Side-chain preferences of a nanobody designed against an ArsR family regulator

The target was a bacterial DNA-binding transcriptional regulator of the ArsR family. Its site combined helical leucines and alanines with an adjoining loop and several polar side chains.

Target sequence: MPDREGHPEADEIELGAVLSALADPLRRRVVRELALAPADTARTCSSFALPVSKATVTHHFRALREAGLIRQVDRGNSRAATLRRADLERRFPGLLALLAAEGETAGRDGKRDGKGDGERGGKGDGNGG

Starting nanobody (VHH) sequence: ELQLVESGGGLVQAGGSLTVSCAASGRTFGIVLMGWSRQAPGKERELVAVIFKGGYTVYADTVKGRFTISRDNAKNTLYLQMNSLKPEDTAMYYCAAVEKGDGYTVYWGQGTQVTVSG

Computed backbone of the complex, before any changes:
């Protein structure tokens, strides 16, 4: 059972609430980092090293939790956050992938997966087929 | 082999309007969302608007009420109508599409420059 700390059911996740939660750049950063991590990754709030007070961190994670973007799990010594990836993919197909890709292009190093000479070695997508 | 080509950028005065377009060609069948991002000088690229296959739209707070994203499925063309433009909207505007196959693939266009003066 989900705990009673304001985690909406999957079919209760509202687009307006998700938009409001993602309006803040720090909340977007949290979601992007979790989206780029392996699917079952759990991280404590402090591990994100957000440059704000502890009270503000608590408010950000509450906003993400109540919007349905994360689930917080009690790990005994702290609470860890996981991305509600399956629920979000059902409700908003492709959004997490776009958010992850947005962050990857911020460095102006072009679109590629390689680490070679810093330019495209192969073509972007579709070159695997 | 999905290709995205933006057009319609240019110079516009503050308070003015401009529509940018993004023509999608190649295989477009598996696209589950499209969107617009922008990158101003010295800033990170930021998502400003998305439209899902089912027609739902999402906007960044900085553009909500001023920008409208839409898609013409018959033409495979994405639009961003930008009204009440401000100098802060000056940026390169990039079209994105997300294709679902076994996983997700994100495609980007080359961008179109929008410059708001005044």
């Amino acid at each position: 059972m989900p705990d009673r700390e304001g985690h909406p059911e999957a079919d209760e996740i509202e687009l307006g609430a998700v938009l409001s939660a993602l309006a803040d750049p720090l909340r977007r950063r949290v979601v992007r980092e979790l989206a780029l991590a392996p699917a079952d990754t759990a991280r404590t709030c402090s591990s994100f090293a957000l440059p704000v007070s502890k009270a503000t961190v608590t408010h950000h994670f509450r906003a993400l939790r109540e919007a349905g973007l994360i689930r917080q799990v009690d790990r005994g010594n702290s609470r860890a956050a996981t991305l509600r990836r399956a629920d979000l993919e059902r409700r908003f197909p492709g959004l997490l992938a776009l958010l992850a890709a947005e962050g990857e292009t911020a460095g102006r190093d072009g679109k590629r997966d390689g680490k070679g000479d810093g330019e495209r070695g192969g073509k972007g997508d579709g070159n695997g087929g | 082999e999905l290709q995205l080509v933006e057009s319609g950028g240019g110079l516009v005065q503050a308070g003015g309007s401009l529509t940018v377009s993004c023509a999608a060609s190649g295989r477009t069948f598996g696209i589950v969302l499209m969107g617009w991002s922008r990158q101003a000088p010295g800033k990170e690229r930021e998502l400003v608007a998305v439209i899902f296959k089912g027609g739902y739209t999402v906007y960044a707070d900085t553009v909500k009420g001023r920008f409208t994203i839409s898609r013409d499925n018959a033409k495979n063309t994405l639009y961003l109508q930008m009204n009440s433009l401000k100098p802060e909207d000056t940026a390169m505007y990039y079209c994105a599409a997300v294709e679902k196959g076994d996983g997700y693939t994100v495609y980007w266009g080359q961008g179109t420059q929008v410059t708001v003066s005044g």

All structures and binding outcomes were computed, and none was tested by experiment. Numbering is sequential along each chain and follows no antibody scheme.

In the starting model, the binder's CDR2 loop lay against target Leu15, Leu19, Phe92 and Leu95, while CDR3 covered target Glu89, Pro93, Gly94, Ala97, Leu98 and Ala101. Framework residues met target Leu98 and Glu102. Each variant was made from and compared with the parent sequence, meaning the best design up to that point.

Val58Ala, in CDR2, gave a better predicted binder. Valine had touched target Leu15 and Leu19, whereas alanine reached only Leu15. The binder shifted, bringing its Val50 against target Leu15 and its Phe52 against target Pro93, while its Leu33 left target Gly94. The smaller side chain may have let the surrounding surface settle more comfortably. This variant became the parent sequence.

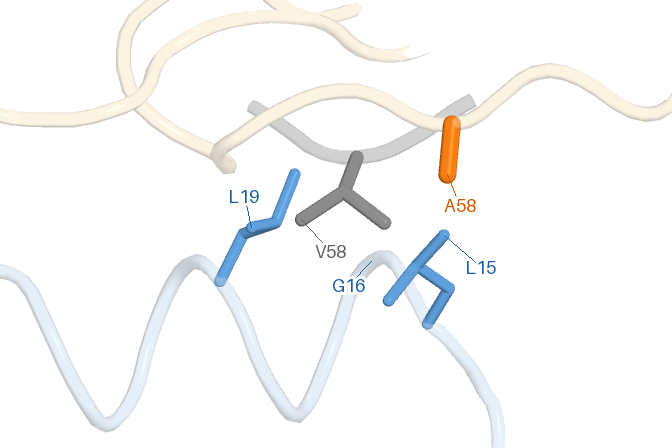
Val58Ala beside target Leu15, Gly16 and Leu19, with the old side chain in gray, the new one in orange and target residues in blue. Only one of the repeated predictions is pictured each time, with dashes for its possible hydrogen bonds; some don't hold up in repeat predictions, and the text doesn't count them.

Thr105Ser, in CDR3, left the score essentially unchanged and was not kept. Neither side chain made a lasting contact with the target, so the missing methyl group presumably mattered little, although a shift in pose returned binder Leu33 to target Gly94.

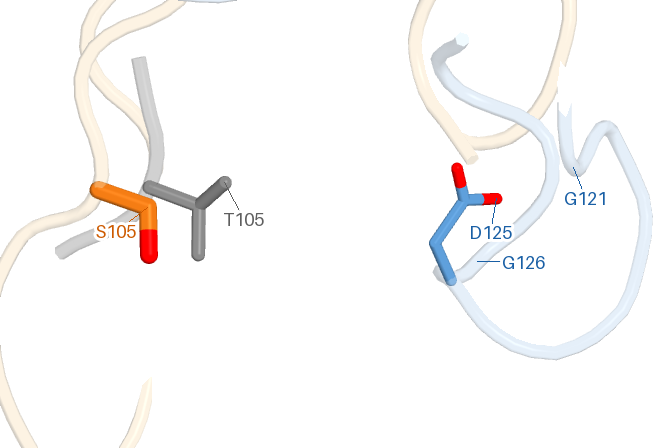
Thr105Ser, shown with target Gly121, Asp125 and Gly126.

With Ala58Lys, the nanobody was less likely to bind, by the model. Lysine still touched target Leu15, but binder Val50 lost that leucine and binder Val98 lost target Leu98. A long, charged side chain probably fitted poorly against this nonpolar patch, consistent with the earlier preference for a small residue. Alanine stayed.

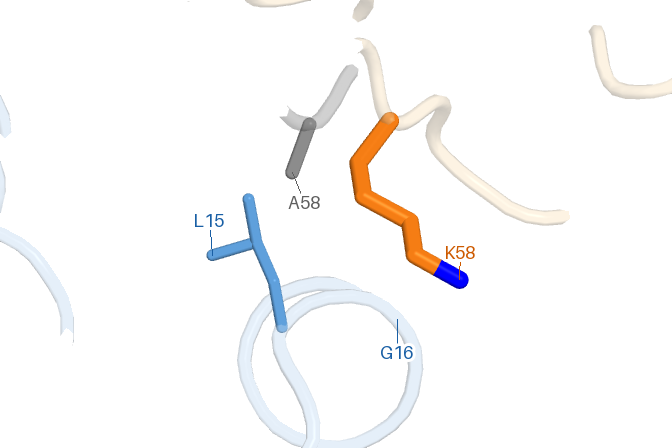
Ala58Lys beside target Leu15 and Gly16.

The CDR1 swap Val32Leu produced a comparable predicted binder. Valine had only grazed target Pro93, and the longer leucine rested against it, while neighbouring binder Leu33 traded target Leu95 for Gly94. The fuller contact with the proline brought no evident net benefit, and the parent sequence was retained.

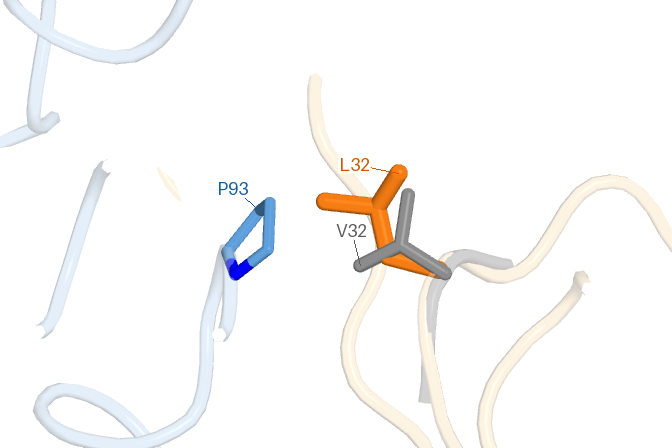
Val32Leu near target Pro93, with the old binder laid onto the new pose.

Ala96Tyr and Val106Phe, made together in CDR3, were far inferior by the score. In the parent sequence, Ala96 had lain at the edge of target Leu98, and Val106 had nestled against target Ala97, Leu98 and Ala101. The variant could not be placed reliably on the target. Two aromatic rings may have overcrowded this helical surface, but their separate effects were unknown, and both were discarded.

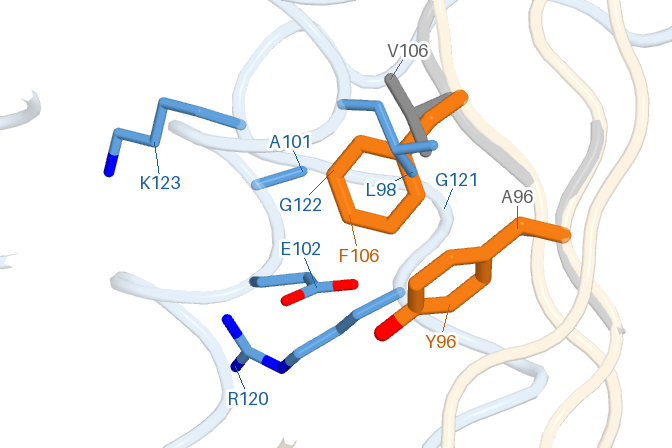
Ala96Tyr and Val106Phe laid onto the earlier design's pose, with target residues including Leu98, Ala101 and Glu102.

Val106Gln alone was expected to give a much weaker binder and was rejected. Valine's contacts with target Ala97, Leu98 and Ala101 gave way to a complex with no dependable arrangement. Glutamine is longer and ends in an amide that needs hydrogen-bond partners, which these three nonpolar side chains could not supply. Its length, its polarity or both may have been responsible.

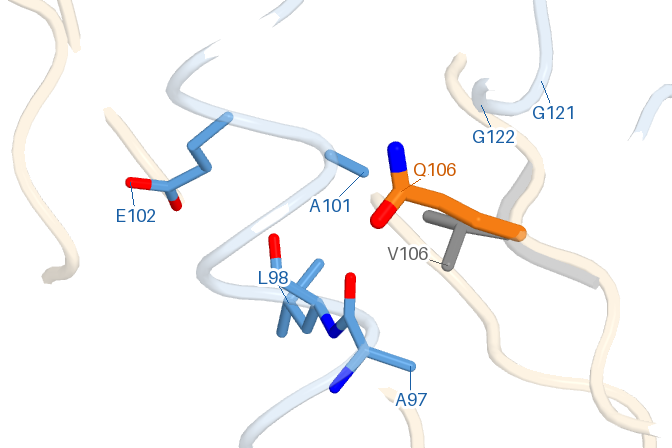
Val106Gln laid onto the earlier design's pose, with target residues including Ala97, Leu98 and Ala101.

The CDR3 pair Val98Thr and Glu99Ser was about as likely to bind as the parent sequence, by the model. Threonine kept valine's contact with target Gly94 but lost target Leu98, and binder Leu33 regained Gly94. Position 99 had no stable partner before or after. Threonine has nearly the shape of valine, which may explain why it was tolerated. Neither swap was carried forward.

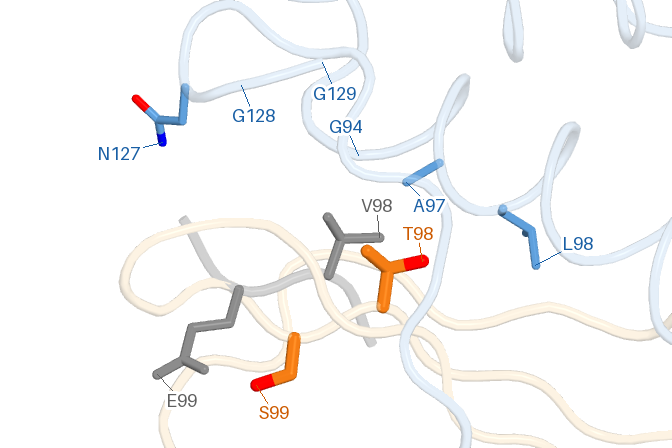
Val98Thr and Glu99Ser, with target residues including Gly94, Ala97 and Leu98.

Arg27Asn, in CDR1, was equivalent by the score and was not adopted. Neither residue engaged the target consistently, although the pose moved and binder Leu33 again met target Gly94. The positive charge at this position appeared dispensable.

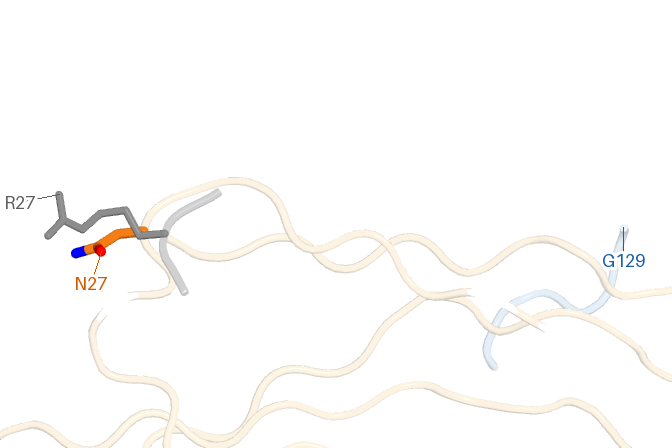
Arg27Asn, shown with target Gly129.

Combining Phe52Leu in CDR2 with Glu99Arg in CDR3 yielded a variant expected to be a stronger binder. Phenylalanine had spanned target Leu15, Phe92 and Pro93, while leucine, in a shifted pose, touched only Leu15. Arg99, like the glutamate before it, formed no persistent contact. The contacts did not explain the gain, and the smaller side chain could not be credited separately from the charge reversal. Both swaps entered the parent sequence.

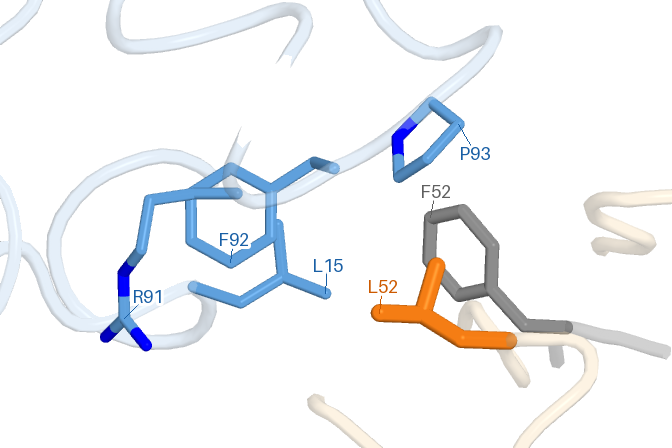
Phe52Leu beside target Leu15, Arg91, Phe92 and Pro93.

Val98Phe made a far poorer predicted binder. Valine had by then touched only target Gly94, and the ring reached Ala97 as well. As the pose changed, binder Leu52 gained target Phe92 and binder Asp61 gained target Ser20. However, binder Tyr104 lost its packing against target Glu89 and Pro93, along with its hydrogen bond to the Gly94 backbone. The bulky ring probably dislodged this tyrosine, at a cost the new contacts could not repay. Valine was retained.

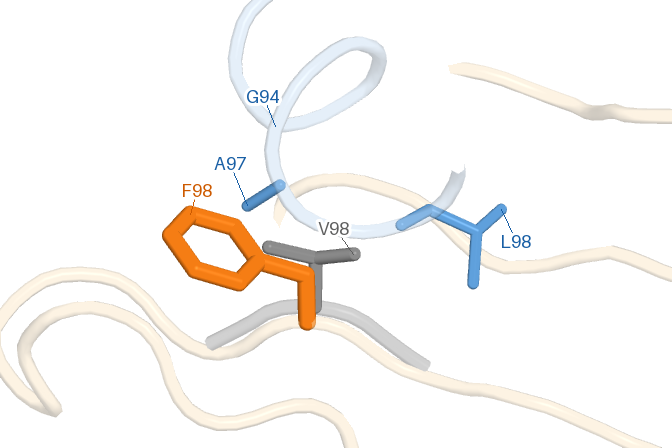
Val98Phe beside target Gly94, Ala97 and Leu98.

The CDR2 swap Tyr56Leu was superior by the score and was carried forward. Tyrosine no longer held a steady contact in the parent sequence, whereas leucine lay against target Leu15 and Phe92. Binder Leu52 moved from target Leu15 to Phe92, and binder Asp61 met target Ser20. The benefit could have come from leucine's nonpolar packing or from a rearrangement permitted by removing the larger ring.

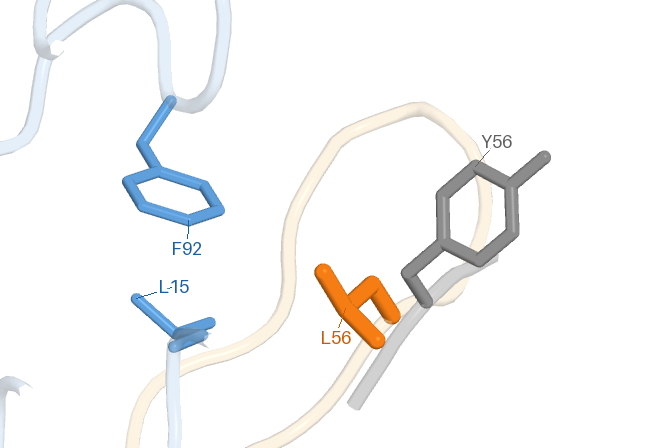
Tyr56Leu beside target Leu15 and Phe92.

Leu56Asp was expected to bind about as strongly as its parent sequence. Aspartate lost target Phe92 and only brushed Leu15, but binder Val50 gained target Leu19 and binder Leu52 regained Leu15. These neighbours may have compensated. Tolerance of a small, charged residue suggested that the preceding gain owed more to removing tyrosine than to leucine's own contacts. Leucine remained in place.

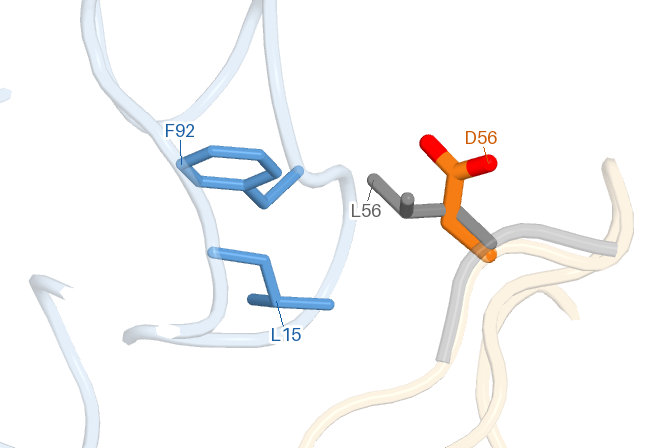
Leu56Asp beside target Leu15 and Phe92.

A variant carrying Ala58Ile and Ala96Trp was much less likely to bind, by the model, and was set aside. Ala58 had rested on target Leu15 and Ala96 had skimmed target Leu98, but with both enlarged, no convincing complex emerged. Crowding was plausible at either position, though the loss could not be assigned to one swap.

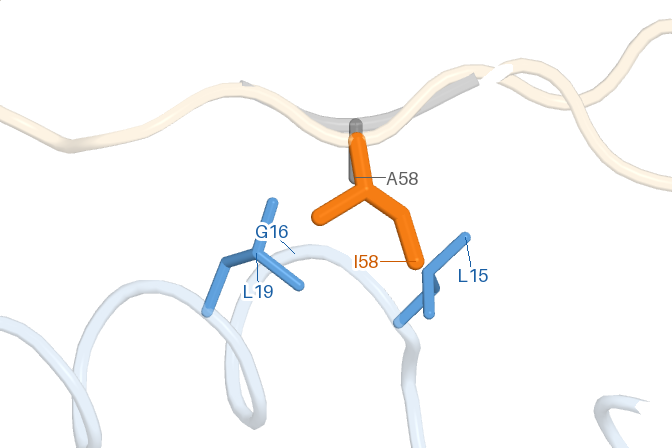
Ala58Ile laid onto the earlier design's pose, with target Leu15, Gly16 and Leu19.

Ala96Met with Val106Trp gave a much poorer predicted binder. The light contact of Ala96 with target Leu98 and the fit of Val106 against target Ala97, Leu98 and Ala101 were replaced by an uncertain pose. Added bulk again seemed incompatible with close approach to this helix, whether one swap or both were at fault. Neither was kept.

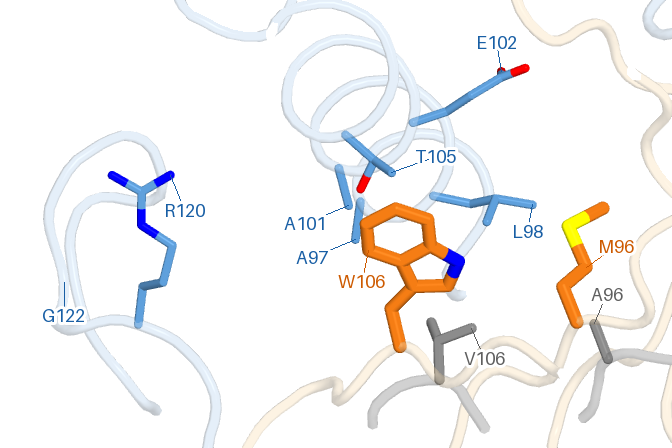
Ala96Met and Val106Trp, with target residues including Ala97, Leu98, Ala101 and Glu102.

Val106Gly was inferior by the score. With no side chain, the position lost its hold on target Ala97, Leu98 and Ala101, and the hydrogen bond from binder Ser37 to target Glu102 also disappeared. The penalty was smaller than that seen with glutamine, suggesting that a gap was easier to accommodate than a longer, polar group. Valine stayed.

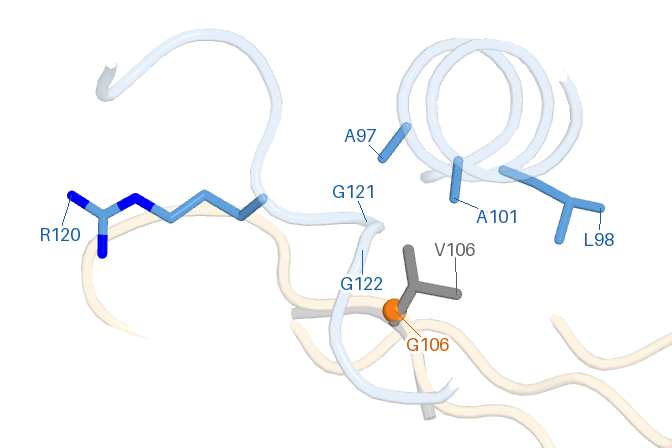
Val106Gly, with target residues including Ala97, Leu98 and Ala101.

Predicted binding was much the same after Tyr59Met, in CDR2. Tyrosine and methionine each made only glancing contact with target Leu19, so the ring and its hydroxyl probably contributed little to the interface. The parent sequence was unchanged.

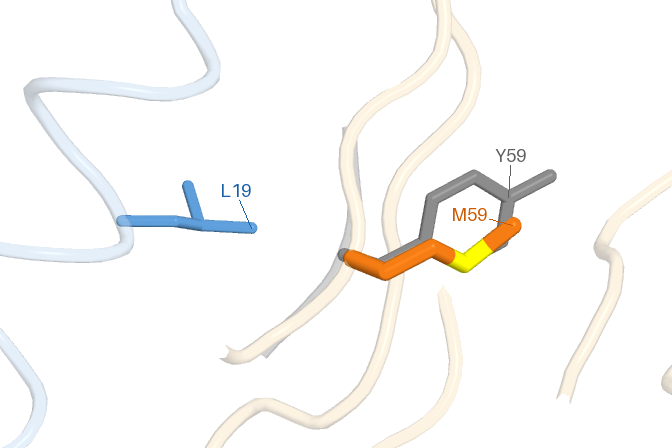
Tyr59Met near target Leu19.

Together, Leu56Phe and Val106Gln were expected to make a far weaker binder, and both were rejected. Leu56 had covered target Leu15 and Phe92, and Val106 had covered target Ala97, Leu98 and Ala101, but the variant had no trustworthy placement. Because Val106Gln had caused a similar loss alone, it was probably sufficient here, leaving the effect of phenylalanine unresolved.

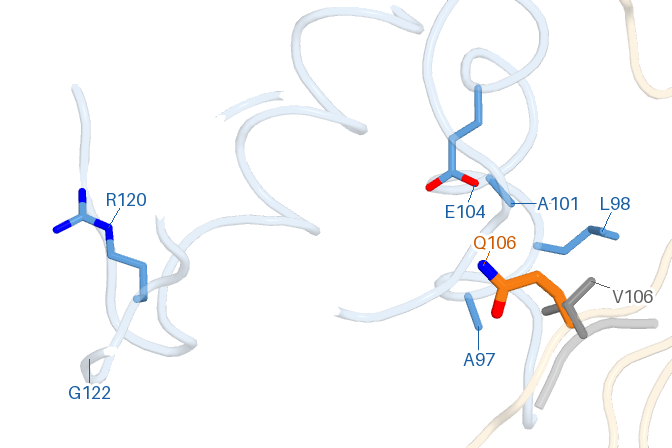
Val106Gln, with target residues including Ala97, Leu98 and Ala101.

The best design overall carried Phe52Leu, Tyr56Leu, Val58Ala and Glu99Arg. It was a far better predicted binder than the starting nanobody, and its interface was modelled with confidence.

Final sequence: ELQLVESGGGLVQAGGSLTVSCAASGRTFGIVLMGWSRQAPGKERELVAVILKGGLTAYADTVKGRFTISRDNAKNTLYLQMNSLKPEDTAMYYCAAVRKGDGYTVYWGQGTQVTVSG

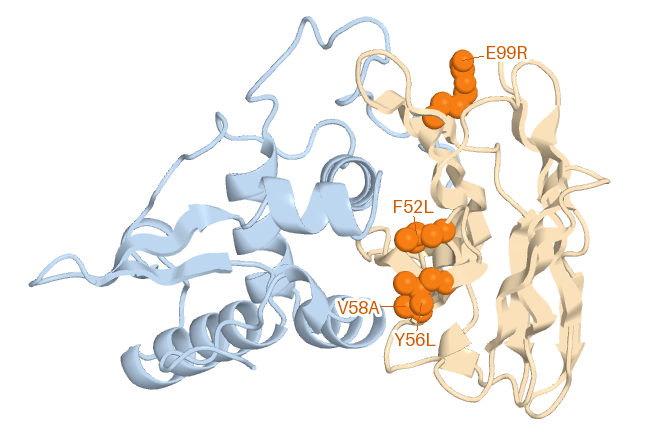
The whole final complex, with the target in pale blue, the binder in pale orange and side chains that differ from the start as orange spheres.

Taken together, the predictions favored compact side chains against two largely nonpolar areas of the target. At the first, binder Val50, Leu52, Leu56 and Ala58 covered target Leu15 and Phe92. Position 58 did better with alanine than with valine or lysine. At position 56, leucine outperformed tyrosine and aspartate did about as well as leucine, so size seemed to matter more than hydrophobicity. Leu52 was supported only in combination with Arg99.

At the second area, from target Pro93 to Ala101, the predictions favored a short, branched, nonpolar residue at binder position 106 and a valine-sized one at position 98, leaving binder Tyr104 room to lie across target Glu89, Pro93, Gly94 and Ala97. Framework Leu47 and Trp108 also packed against target Leu98, while binder Ser37 and Asp61 formed hydrogen bonds to target Glu102 and Ser20, respectively, although these framework residues and Tyr104 were never varied. The changes to avoid, by the model, were glutamine or glycine at binder position 106, phenylalanine at 98, lysine at 58, and enlargement of Ala96 together with position 58 or 106.